Two problems meet on this surface of a bacterial globin domain-containing protein. Charged side chains want partners of opposite charge, while the loops beside them offer prolines, other greasy side chains and exposed backbone that call for close packing and well-placed hydrogen bonds. The binder is a nanobody, a single antibody domain. Nothing here has been measured in a lab: structures and effects alike are computed, each effect being called from a structure prediction model's score for the interface.

Target, bacterial globin domain-containing protein: MSTGGEAVDRETMAAARASCDRCCAVPRFFEDFYNNFFARCPQARAMFARTDFERQHKLLRHAFGLLLNFPKQPAWEPTILARVAERHSRRDLGVDPSLYAPFIDALIETVRHCDPEFTPAVEDAWRKTVRKGVEYMQAKY
Starting nanobody: QVQLVESGGALVQPGGSLRLSCAASGFTVRDYTMRWYRQAPGKEREWVAGMALYSGSTSYEDSVKGRFTISRDDARNTVYLQMNSLKPEDTAVYYCNVYTKRDYWGQGTQVTVSS

A model of the two together, with the target as the first chain:
């Protein structure tokens, strides 16, 4: 296992943010994300049985922002993502950490579908940038 | 079922113009983000232009901005790339692309810009 915690450079983070902005402007981006996620993880669908998806899309947009900004957070600063991590931990919703990989895969598939400027570099930028926040979430389970 | 067929590639002199076409079948082009890529010999394929689903918002790689225009004809289910002020550096095979549940590519059309 290589040493973890490689810093995500500013250009990589900026590329992911720019892609996110383009995707969020595409109609159905969030709807398509959930369709892709549920196709990969049908068992997760039950977790959303009573969900108001209009509200959920806004929450997801915010969550993407938190994930994309997480690598910039100073180590001493309380992370905004901490509340989300606690919500998903075994102490609350008990969201199985094995769901994060297919969540990210569904996100990338949706970006590939929606982003008019999709390239392998855009995919790489997303994966590198969100990895830190996802690892944080998994560690707090 | 999904097919993309590019056409319109030719040999042109620097400064010339070409219009590439991408005829699509098996899906409605307006419902998907459509993209043009190109690949020069010995180089990696690079993105050139894209058009977002429904809205038709366009994006361009910096080196072609102002010279190339992506457009869409919904009635003919066809995407175009109008290329003006062509340079030798634009020489490549041009591919159109759509992602539905996987990437689909056409066979490509050769554009050669030389004296």
């Amino acid at each position: 296992m290589s040493t973890g915690g490689e810093a995500v450079d500013r250009e990589t983070m900026a590329a992911a943010r720019a892609s996110c902005d383009r995707c969020c402007a595409v109609p159905r981006f969030f709807e398509d994300f959930y369709n892709n996620f549920f196709a990969r993880c049908p068992q997760a669908r039950a977790m959303f049985a009573r969900t108001d998806f209009e509200r959920q899309h806004k929450l997801l947009r915010h969550a993407f922002g938190l994930l994309l900004n997480f690598p910039k957070q100073p180590a001493w600063e309380p992370t905004i993502l901490a509340r989300v991590a606690e919500r998903h931990s075994r102490r609350d919703l008990g969201v199985d950490p094995s769901l994060y990989a297919p969540f990210i895969d569904a996100l990338i598939e949706t970006v590939r579908h929606c982003d008019p400027e999709f390239t392998p570099a855009v995919e790489d930028a997303w994966r590198k940038t969100v990895r830190k926040g996802v690892e944080y979430m998994q560690a707090k389970y | 079922q999904v097919q993309l067929v590019e056409s319109g590639g030719a040999l042109v002199q620097p400064g010339g113009s070409l219009r590439l076409s991408c005829a699509a079948s098996g899906f409605t082009v307006r419902d998907y983000t459509m993209r043009w890529y190109r690949q020069a010999p010995g180089k990696e394929r690079e993105w050139v232009a894209g058009m977002a689903l429904y809205s038709g918002s366009t994006s361009y790689e910096d080196s072609v901005k102002g010279r190339f225009t992506i457009s869409r004809d919904d009635a003919r289910n066809t995407v175009y790339l109008q290329m003006n002020s062509l340079k030798p550096e634009d020489t490549a095979v041009y591919y159109c692309n759509v992602y539905t549940k996987r990437d689909y590519w056409g066979q490509g059309t050769q554009v050669t810009v030389s004296s």

Numbering is sequential along each chain. The target's site combines helix residues Arg22, Asp32, Glu109, Arg112 and His113 with loop residues Val26, Pro27, Arg28 and the stretch from Asp115 to Thr119. In the starting model, the binder's Thr33 and Arg35 (CDR1) and framework Tyr37 and Trp47 hydrogen-bond to target backbone between Arg112 and Phe118. CDR2 lies over Val26, Arg28 and Pro116, and CDR3 reaches Glu109, Arg112 and His113. Each candidate below alters the running best, which at first is the starting design.

The first candidate makes two replacements, Gly50 to Ser in CDR2 and Tyr99 to His in CDR3. Together they are predicted to be damaging, and the running best stays. Gly50 only grazes the target's Pro116, whereas Tyr99 packs against Glu109, Arg112 and His113. The model gives no reliable placement for the new pair, so the contacts cannot say which replacement hurts.

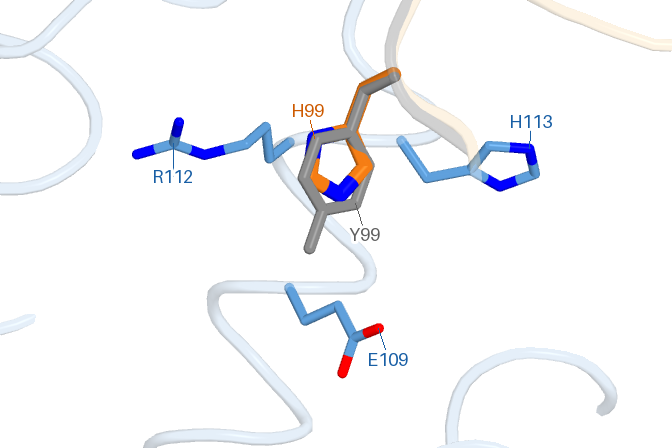
Tyr99 to His, old side chain gray and new one orange, laid onto the earlier design's pose beside target residues Glu109, Arg112 and His113 in blue. Each close-up shows one of several predicted models, with close polar atoms joined by dashes; some don't hold up in repeat predictions, and the text doesn't count them.

The next candidate carries Tyr99 to His alone. This replacement is predicted to be advantageous and is carried forward. His99 keeps the packing on the target's Glu109, Arg112 and His113, and its backbone gains a hydrogen bond to His113. The smaller aromatic ring probably lets the loop settle closer. Since the two candidates differ only at position 50, Ser50 looks like the harmful part of the earlier pair.

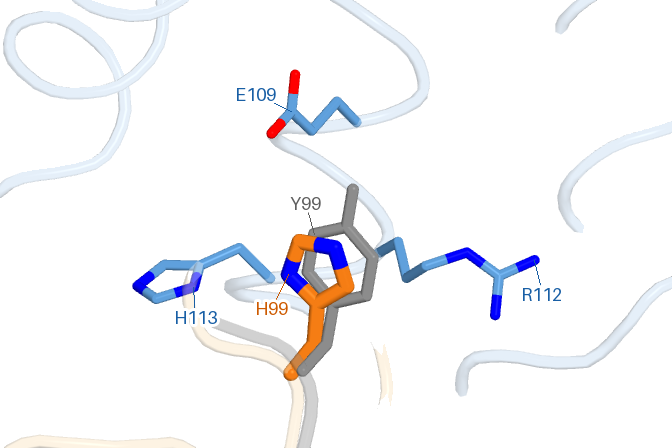
Tyr99 to His beside target residues Glu109, Arg112 and His113.

Now His99 to Tyr is paired with Thr100 to Val, both in CDR3. The pair is predicted to be tolerated, with no real change, so the running best stays. Tyr99 packs on the same three target residues and adds a hydrogen bond to Glu109, but two backbone hydrogen bonds to the target's His113, from positions 99 and 100, disappear. Gain and loss may roughly cancel.

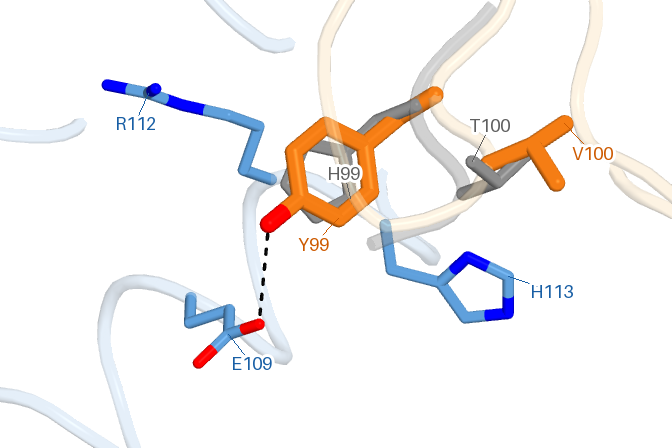
His99 to Tyr and Thr100 to Val beside target residues Glu109, Arg112 and His113.

Another double candidate combines Leu53 to Lys in CDR2 with Asp103 to Glu in CDR3. Predicted to be advantageous, the pair becomes the running best. Leu53 only packs on the target's Val26; Lys53 keeps that contact and adds a salt bridge with Asp32 and a hydrogen bond to His113. Meanwhile Glu103 loses the salt bridge that Asp103 made with Arg112. The lysine's opposite charge to Asp32 is a likely source of the gain, though the two replacements are never tested apart.

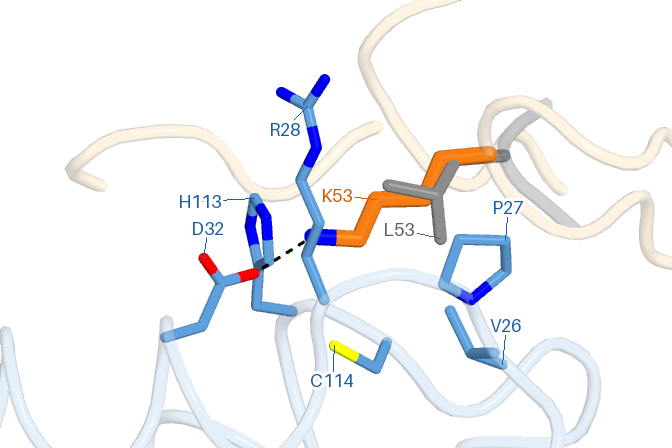
Leu53 to Lys beside target residues Val26, Pro27, Arg28, Asp32, His113 and Cys114.

In CDR1, Tyr32 to Asn and Arg35 to His are tried together. The pair is predicted to be severely damaging, and the running best is kept. Tyr32 packs on the target's His113, while the Arg35 side chain hydrogen-bonds to the backbone of Arg112 and Asp115 and packs on Pro116. No trustworthy pose emerges for the replacements. Histidine is shorter than arginine and may not span the same contacts, but the blame cannot be divided here.

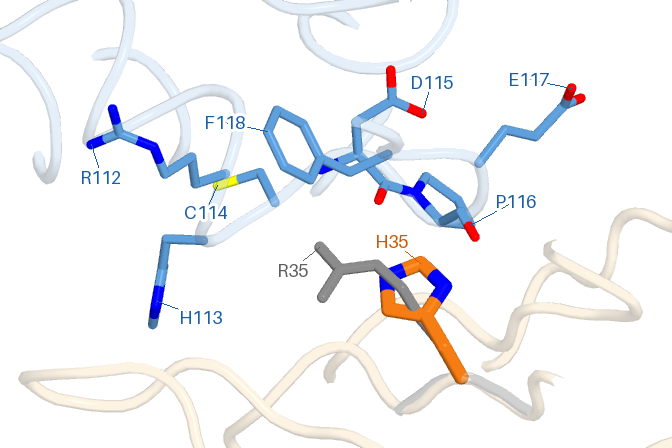
Arg35 to His, laid onto the earlier design's pose beside target residues Arg112 to Phe118.

The next candidate is Ser59 to Tyr, in CDR2. Alone on this background, it is predicted to be severely damaging and is not carried forward. Ser59 merely grazes the target's Pro116, so little contact is at stake, and the model does not place Tyr59 with confidence. The added bulk may be hard to fit, but the contacts do not settle the matter.

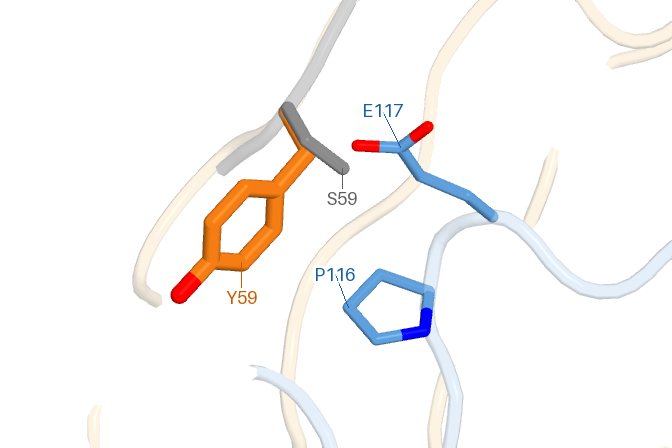
Ser59 to Tyr, laid onto the earlier design's pose beside target residues Pro116 and Glu117.

Thr33 to Pro is a single replacement in CDR1. A severely damaging effect is predicted, and the running best stays. The Thr33 side chain hydrogen-bonds to the backbone of the target's Cys114 and packs on Cys114 and Pro116. Proline has no hydroxyl group with which to make that bond, which probably contributes to the loss; the new pose itself is uncertain.

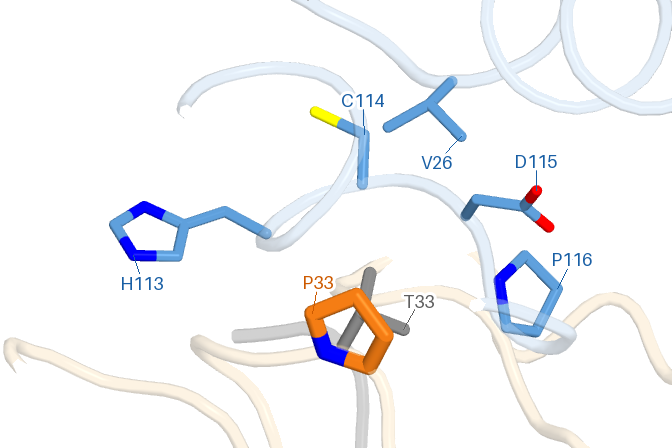
Thr33 to Pro beside target residues Val26, His113, Cys114, Asp115 and Pro116.

Tyr54 to Asn changes a CDR2 residue facing the target's loop. It is predicted to be severely damaging, so Tyr54 remains. In the running best, this tyrosine packs on the target's Pro27 and Arg28 and hydrogen-bonds to Arg28. Asparagine is polar but lacks the broad aromatic ring, a likely reason for the drop, although its own position is not modelled reliably.

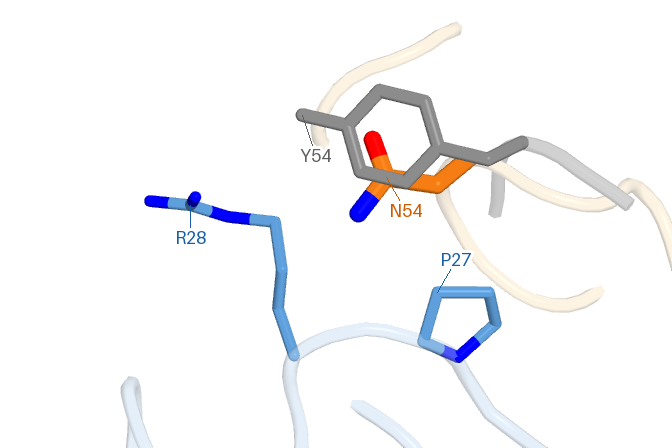
Tyr54 to Asn beside target residues Pro27 and Arg28.

Two rings enter together in the following candidate, with Ser55 to Tyr in CDR2 and His99 to Phe in CDR3. The pair is predicted to be damaging, and neither replacement is kept. Tyr55 still packs on the target's Pro27, as Ser55 does, and Phe99 still packs on Arg112 and His113. What vanishes is polar: the backbone hydrogen bond from position 99 to His113, and the one from Lys53 to the same residue. Those losses may explain the result, without showing which replacement causes it.

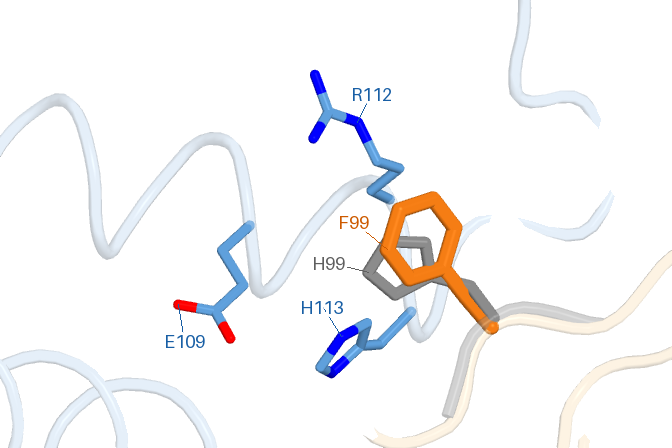
His99 to Phe beside target residues Glu109, Arg112 and His113.

Ala52 to Trp puts the largest natural side chain into the middle of CDR2. The prediction is severely damaging, and Ala52 stays. The alanine sits lightly against the target's Val26 and Pro116. No dependable pose is found for Trp52, and its sheer size is the probable difficulty.

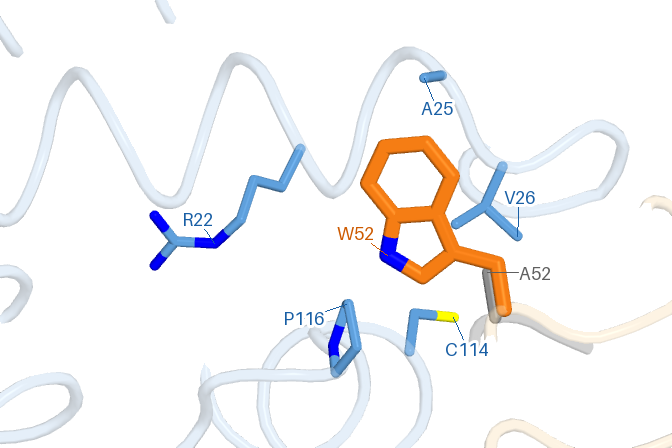
Ala52 to Trp beside target residues Arg22, Ala25, Val26, Cys114 and Pro116.

With Tyr32 to Leu, CDR1 is tested by one replacement on its own. It is predicted to be damaging, and the running best is unchanged. Tyr32 packs on the target's His113; Leu32 makes no lasting contact. The hydrogen bonds to His113 from Lys53 and from the backbone of His99 go too. Leucine is greasy but not aromatic, which suggests that the ring matters here.

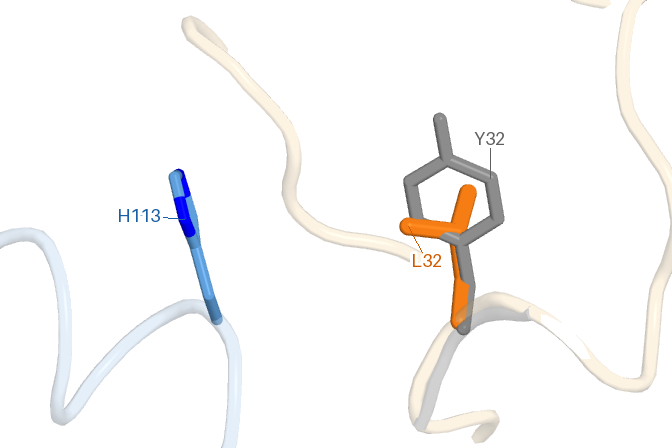
Tyr32 to Leu beside target residue His113.

Arg35 to Asn revisits the arginine of CDR1, this time alone. Severe damage is predicted, and Arg35 is retained. Its side chain holds the backbone of the target's Arg112 and Asp115 and packs on Pro116. Asparagine is polar but much shorter, so it probably cannot cover the same ground; its pose is not confident.

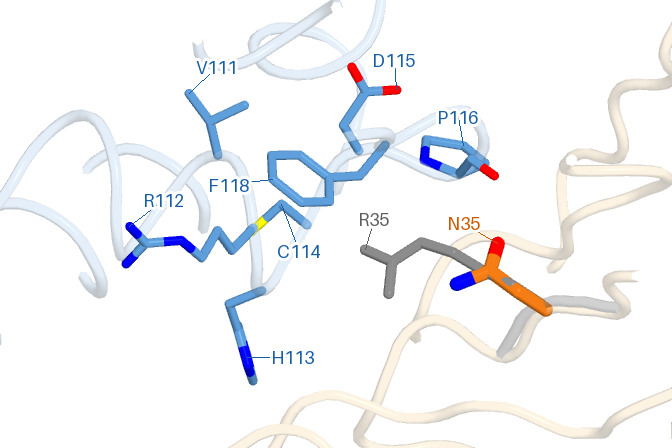
Arg35 to Asn, laid onto the earlier design's pose beside target residues Val111 to Pro116 and Phe118.

Ser59 to Tyr returns, now accompanied by Lys101 to His in CDR3. The pair is predicted to be strongly advantageous and becomes the running best. Tyr59 packs on the target's Arg22 and Pro116, where Ser59 only grazes Pro116. His101 lightly touches Glu109, where Lys101 has no steady contact. The larger aromatic surface at 59 plausibly helps, yet the same tyrosine fares badly without His101, and these contacts do not explain that dependence.

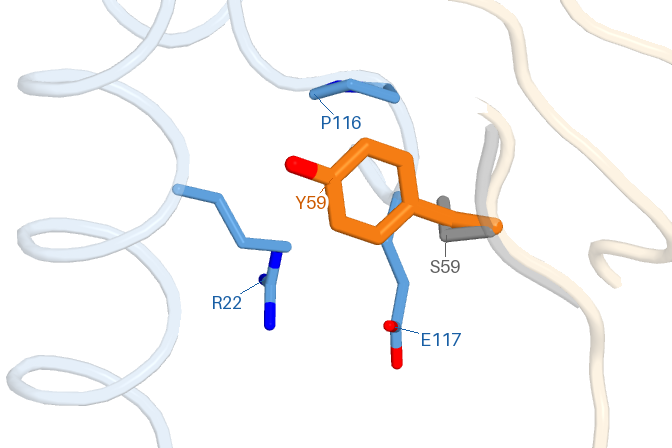
Ser59 to Tyr beside target residues Arg22, Pro116 and Glu117.

Gly50 to Ala adds a single methyl group in CDR2. Even so, it is predicted to be severely damaging, and glycine stays. Gly50 has only a glancing contact with the target's Pro116, so lost contact does not account for the size of the effect. Lack of room for any side chain is a reasonable guess, but the alanine pose is unreliable.

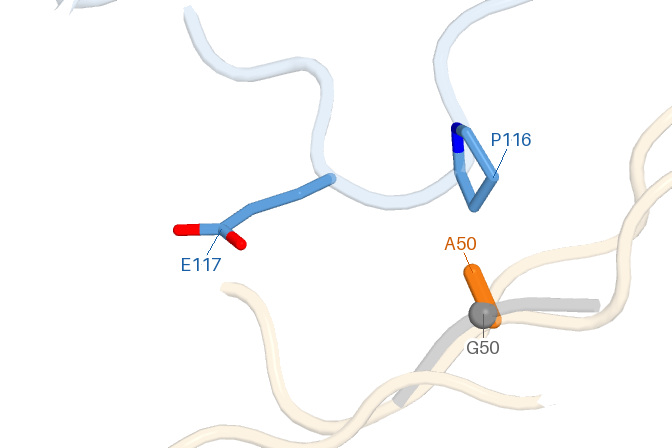
Gly50 to Ala, laid onto the earlier design's pose beside target residues Pro116 and Glu117.

Arg35 to Asn is tried again, now on the background with Tyr59 and His101. Once more the prediction is severely damaging, and the running best holds. Arg35 still hydrogen-bonds to the backbone of the target's Arg112 and Asp115, and now packs on Phe118 as well as Pro116. The shorter asparagine again has no confident placement, and loss of the arginine's reach remains the likeliest reason.

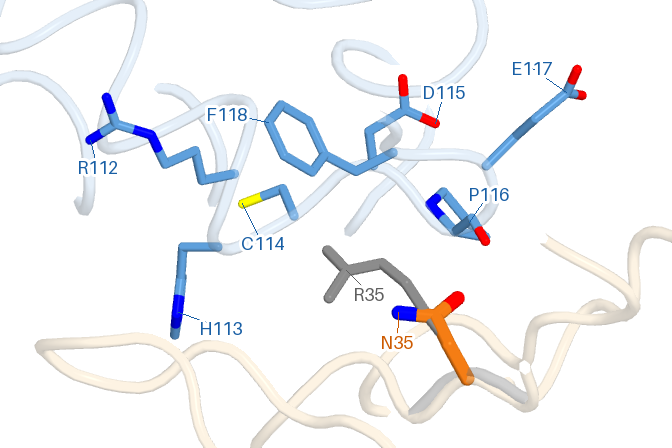
Arg35 to Asn, laid onto the earlier design's pose beside target residues Arg112 to Phe118.

Ser55 to Tyr is tested by itself in CDR2. It is predicted to be severely damaging, and Ser55 stays. The serine packs on the target's Pro27, while Tyr55 finds no steady contact. Lys53 gains a hydrogen bond to the backbone of Pro27, which evidently does not compensate. The tyrosine's bulk is probably ill suited to this spot.

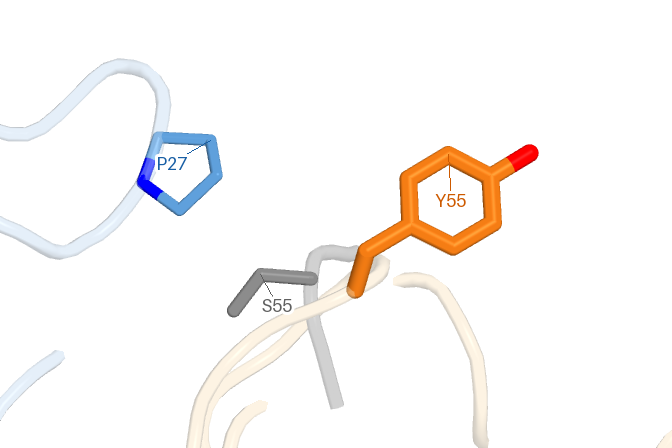
Ser55 to Tyr beside target residue Pro27.

The overall best is the candidate that joined Tyr59 and His101 to the earlier gains. It differs from the start by Leu53 to Lys, Ser59 to Tyr, Tyr99 to His, Lys101 to His and Asp103 to Glu, and is predicted to be far better than the starting design.

Overall best nanobody: QVQLVESGGALVQPGGSLRLSCAASGFTVRDYTMRWYRQAPGKEREWVAGMAKYSGSTYYEDSVKGRFTISRDDARNTVYLQMNSLKPEDTAVYYCNVHTHREYWGQGTQVTVSS

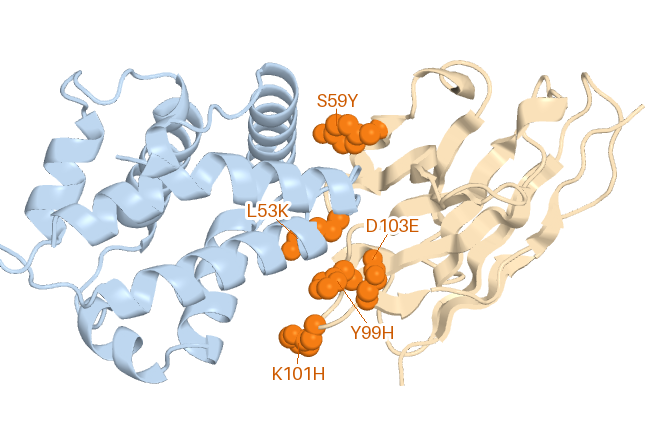
The whole final complex, target in pale blue and binder in pale orange, with the side chains that differ from the start as orange spheres.

What this target wants, as far as the predictions favor anything, is a binder that grips the backbone around Arg112 to Phe118 and packs neatly around the prolines. Arg35 is central: a long side chain that hydrogen-bonds to target backbone is favored, and asparagine fails there on two backgrounds. Thr33 needs its small hydroxyl side chain, and proline should be avoided. Position 32 favors an aromatic ring against His113, since leucine loses that contact.

In CDR2, position 54 favors tyrosine over Pro27 and Arg28. Position 53 appears to suit a lysine that can pair with Asp32, though it was tested only alongside Glu103. Glycine at 50, alanine at 52 and serine at 55 are best left small, as every larger side chain tried there is predicted to hurt, alone or in company. Tyrosine at 59 is favored only together with His101, so the two are best treated as a unit.

In CDR3, histidine at 99 is favored over tyrosine when it is the only change, but tyrosine with Val100 comes out level, so that preference is modest. Keeping the loop's backbone hydrogen bonds to His113 seems worthwhile. The broader lesson is that a residue with little contact of its own, such as Gly50, can still be one the predictions will not let go.